Student: How does the starting nanobody sit on its target, a DUF3795 domain-containing protein? Both chains are numbered sequentially.

Target: MRKHYTEELIAPCGMNCNICSGYLALKYKLKNTGIHIPYCKGCRPRDKQCAFLKKRCKRLQNKTVQFCYECPKYPCENLNHIDSRYRTFFQMSFLENLRDIKEYGMEKFLRKEEKKWGCPTCGGVLCCHNGLCFWCDRETLKTKRKLYRWENE

Starting nanobody: EVQLQASGGGFVQPGGSLRLSCAASGATFDDYVAGWFRQAPGKEREFVSAIKLFGIQKHYYADSVKGRFTISRDNSKNTVYLQMNSLRAEDTATYYCAWAEYGISEDYVDYWGQGTQVTVSS

Tutor: The structures and binding effects here are predictions, not measurements. The nanobody covers a lysine-rich helix and neighbouring loops. Its D31 and E101 form salt bridges with target K115, while CDR2 residues K52, I56 and K58 reach the surface around target K116, P120 and L126. Framework Y60 meets target D137, and CDR3 touches target R2, P120 and T121. This design is our first baseline.

Student: What does D to G at position 31 do?

Tutor: That variant is a much poorer predicted binder, with no reliable placement on the target. Glycine removes the CDR1 carboxylate that pairs with target K115, so that charge pairing probably helps anchor the nanobody.

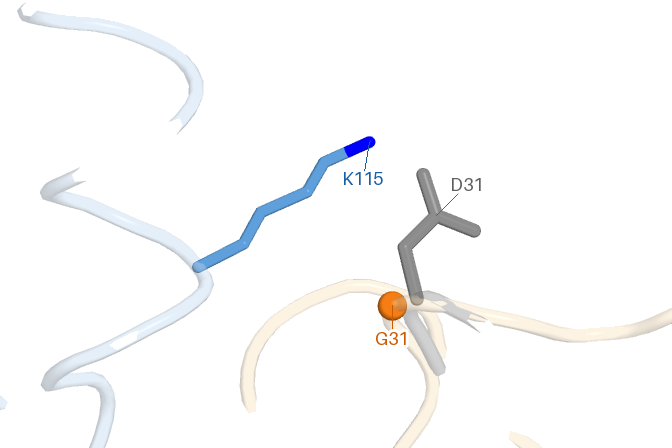
D to G at position 31 near target K115, overlaid on the baseline pose, with the old side chain gray, the new orange and target residues blue. The close-ups each come from a single predicted structure, whose polar contacts are dashed; some don't hold up in repeat predictions, and the text doesn't count them.

Student: And Y to D at position 108?

Tutor: It is a better predicted binder and becomes the baseline. Neither residue makes lasting contact with the target from this CDR3 position, so the contacts don't explain the gain.

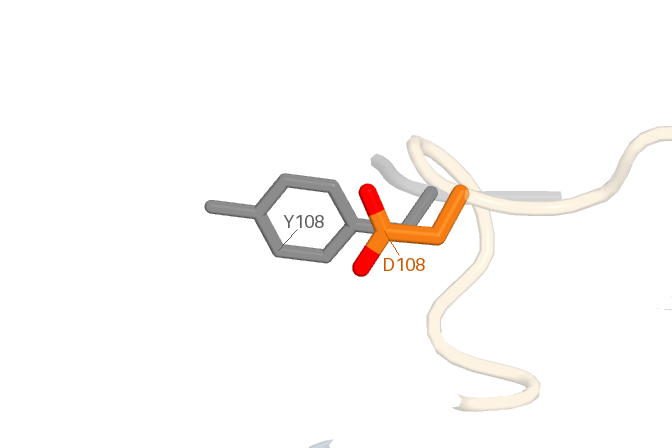
Y to D at position 108, with no target residue near enough to draw.

Student: What about I to P at position 56?

Tutor: This gives a much poorer predicted binder. In CDR2, I56 makes a backbone hydrogen bond with target K116 and lies against W117, L126 and W150. Proline, lacking an amide hydrogen, still touches K116 and both tryptophans but loses the bond and L126. Binder Q57 and I104 gain contacts while F47, K58 and Y60 lose some, suggesting an unfavorable shift in the fit.

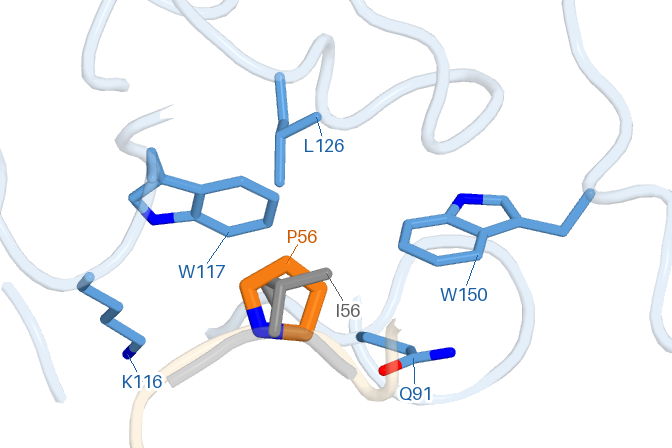
I to P at position 56, with target Q91, K116, W117, L126 and W150.

Student: Suppose we combine V to F at position 33 with F to I at position 54?

Tutor: The result is a much poorer predicted binder, and its position is uncertain. In the baseline, CDR1's V33 rests on target P120, and CDR2's F54 lies along target K112, K115 and K116. Crowding at 33 or lost coverage at 54 could be responsible; this variant cannot separate them.

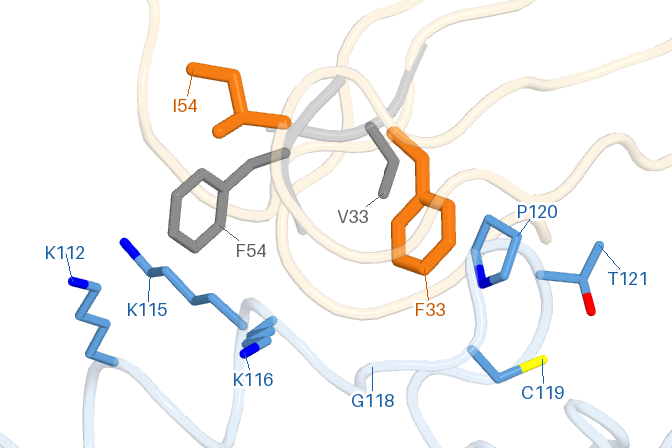
V to F at position 33 and F to I at position 54, overlaid on the baseline pose, with target K112, K115, K116 and G118 through T121.

Student: How does F to M at position 54 fare?

Tutor: It is a much poorer predicted binder. Methionine keeps no steady hold on the target lysines. Their long hydrocarbon stems may suit a broad, flat ring better than a flexible chain.

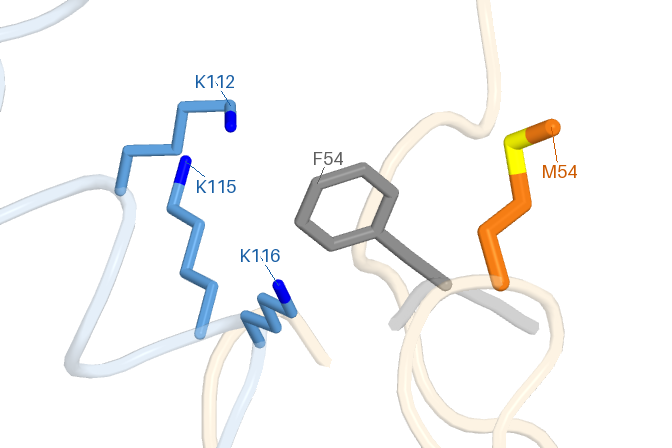
F to M at position 54, with target K112, K115 and K116.

Student: What happens with S to L at position 105?

Tutor: We get a much poorer predicted binder. Leucine keeps this CDR3 position's backbone hydrogen bond with target T121 and adds packing there. However, binder D31 loses its salt bridge to K115, K52 its bond to K116, and F54 its contact with K112. The added bulk may tilt the nanobody away from the target helix.

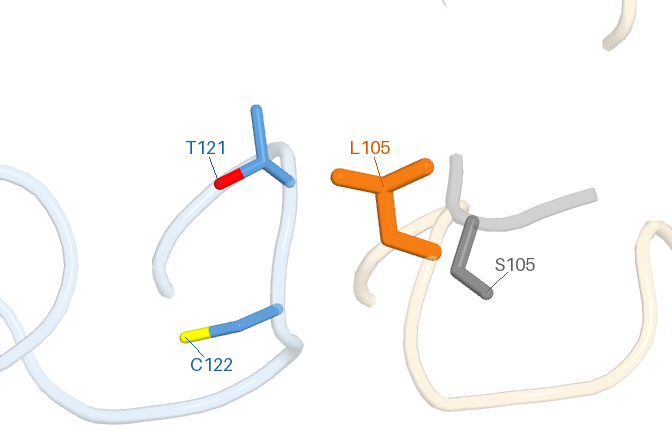
S to L at position 105, with target T121 and C122.

Student: And S to F at position 105?

Tutor: This too is a much poorer predicted binder, with no dependable binding arrangement. Together with leucine, it suggests that large hydrophobic groups fit badly beside target T121.

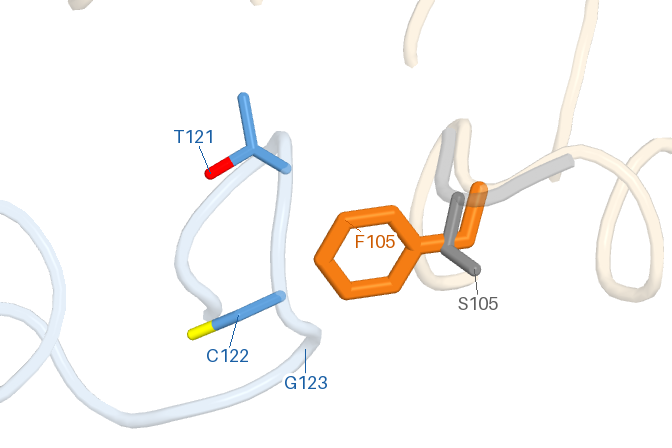
S to F at position 105, with target T121, C122 and G123.

Student: What does K to R at position 58 do?

Tutor: It makes a much poorer predicted binder, without a clear pose. Binder K58 lies across target P120 and L126, hydrogen bonds to the G131 backbone and forms a salt bridge with D137. Arginine keeps the charge, but its wider tip probably cannot match that geometry.

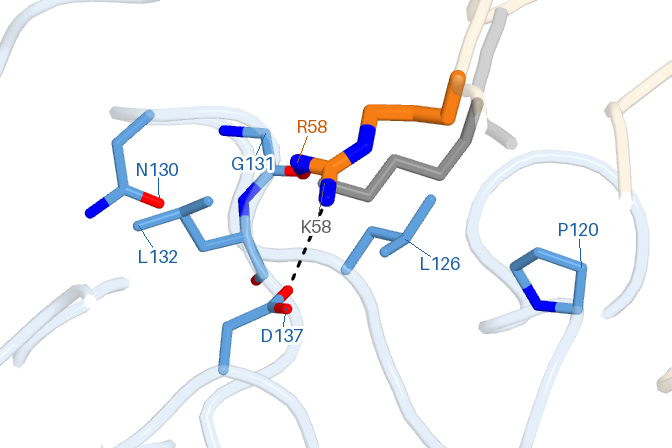
K to R at position 58, with target P120, L126, N130, G131, L132 and D137.

Student: What about A to N at position 50 together with I to P at position 56?

Tutor: The pair yields a better predicted binder and becomes the baseline, retaining D108. In CDR2, A50 only grazes target P120 and T121, whereas asparagine sits against P120 and hydrogen bonds to its backbone and to T121. P56 again gives up the K116 bond and L126 contact, and binder F47 and S105 lose their links to T121. Since proline alone fares badly, asparagine's new bonds plausibly make the difference, though we don't see asparagine without proline.

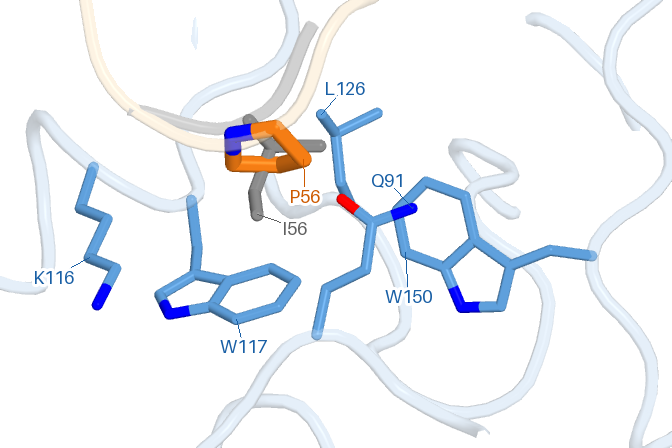
I to P at position 56, with target Q91, K116, W117, L126 and W150.

Student: How about F to A at position 54?

Tutor: That is a poorer predicted binder. Alanine just brushes target K116, and its methyl group seems too small to replace the ring's coverage of the lysines.

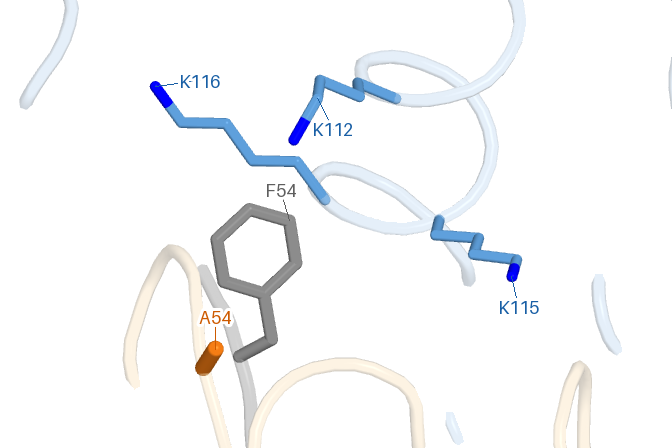
F to A at position 54, with target K112, K115 and K116.

Student: And V to H at position 33?

Tutor: A much poorer predicted binder results, with no trustworthy placement. Valine offers a compact nonpolar surface to target P120; histidine may be too large or too polar for that spot.

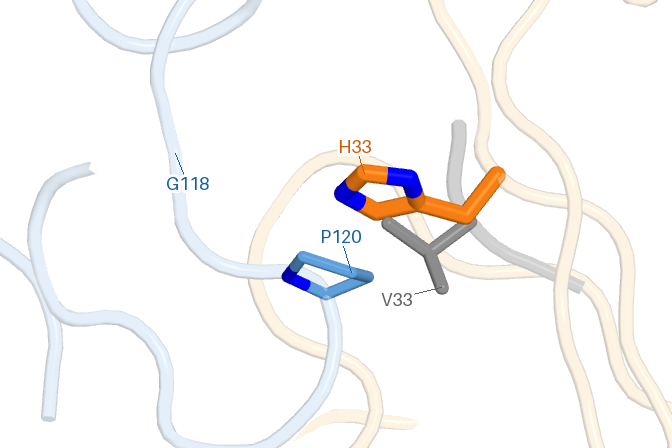
V to H at position 33, with target G118 and P120.

Student: What comes of A to G at position 34 plus G to Y at position 103?

Tutor: It is a comparable predicted binder, so the baseline stays. CDR1 position 34 has no stable target contact either way. In CDR3, tyrosine turns glycine's glancing touch into packing along target P120 through G123, but binder D31 loses K115. Gain and loss may cancel, though neither mutation is isolated.

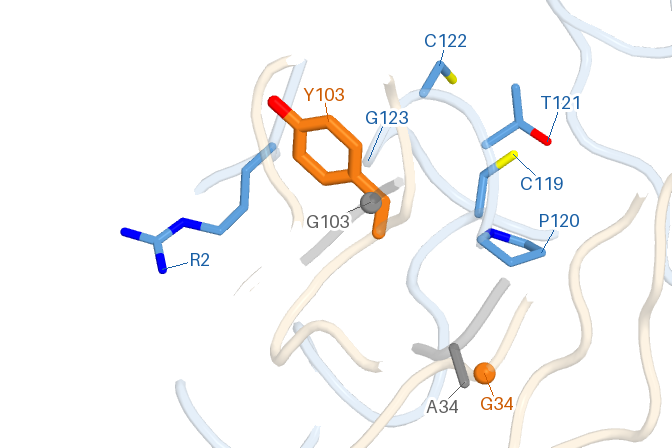
A to G at position 34 and G to Y at position 103, with target R2 and C119 through G123.

Student: What about K to H at position 58?

Tutor: This variant is a much poorer predicted binder and has no convincing pose. Histidine is shorter and mostly uncharged, so it probably cannot bridge to target G131 and D137. Given the arginine result, both shape and charge seem to matter.

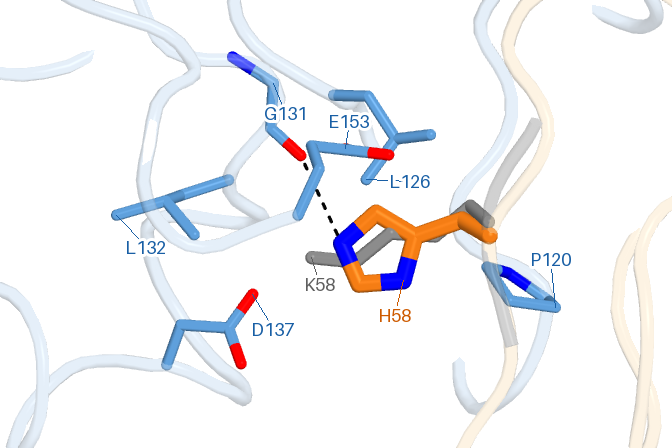
K to H at position 58, with target P120, L126, G131, L132, D137 and E153.

Student: Suppose we pair I to W at position 51 with F to R at position 54?

Tutor: Together they give a much poorer predicted binder that cannot be placed reliably. Binder I51 hardly reaches target P120, so tryptophan might instead disturb CDR2 itself, while arginine brings positive charge to the target lysines. Either could contribute.

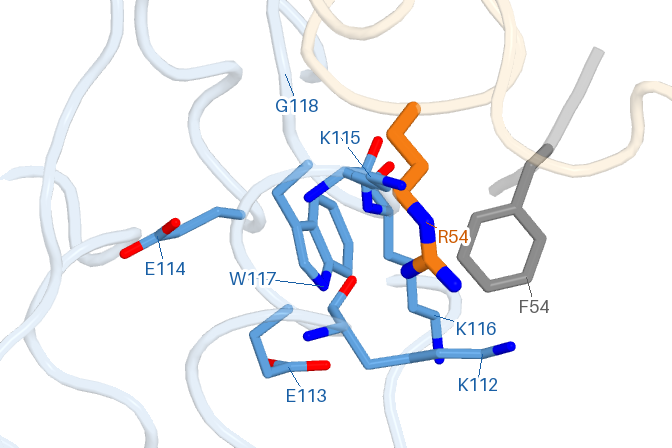
F to R at position 54, overlaid on the baseline pose, with target K112 through G118.

Student: And F to M at position 54 on the present baseline?

Tutor: It is a poorer predicted binder, though the drop is smaller than before. Methionine only skims target K116, and binder D31 loses its salt bridge with K115. The ring may therefore also steady neighbouring contacts.

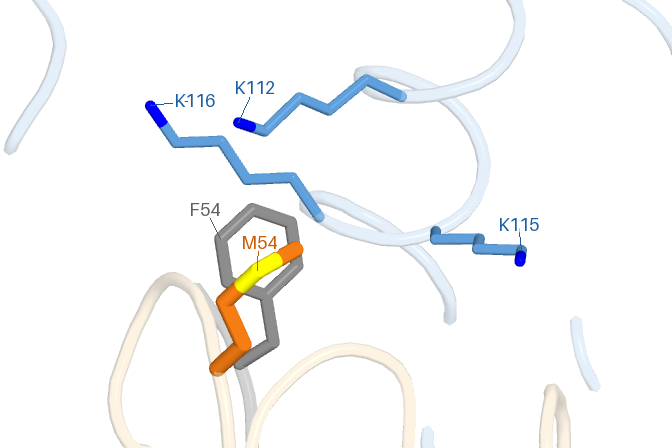
F to M at position 54, with target K112, K115 and K116.

Student: Which design comes out best overall?

Tutor: The one carrying A to N at position 50, I to P at position 56 and Y to D at position 108. It is a much better predicted binder than the start, with moderate confidence in its interface.

Final nanobody: EVQLQASGGGFVQPGGSLRLSCAASGATFDDYVAGWFRQAPGKEREFVSNIKLFGPQKHYYADSVKGRFTISRDNSKNTVYLQMNSLRAEDTATYYCAWAEYGISEDDVDYWGQGTQVTVSS

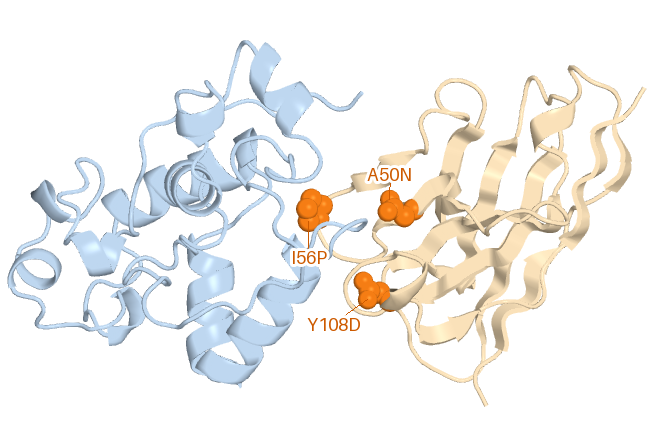
The final complex, with the target pale blue, the nanobody pale orange and side chains that differ from the start as orange spheres.

Student: So what does this target want from a binder?

Tutor: At the target's lysine-rich helix, the predictions favor an acidic residue at binder position 31 and phenylalanine at 54. Around target P120 and T121, they favor compact valine at 33 and hydrogen-bonding asparagine at 50, here paired with proline at 56. Lysine at 58 suits target G131 and D137. Binder K52, Y60, E101, Y102 and I104 also carry the modelled interface, though no variant tests them, and aspartate at 108 helps for unclear reasons.

The predictions disfavor glycine at 31, histidine at 33, alanine or methionine at 54, arginine or histidine at 58, bulky hydrophobic groups at 105, and proline at 56 on its own. Extra packing near target T121 brings no predicted gain in the variants that also lose the binder's D31 salt bridge.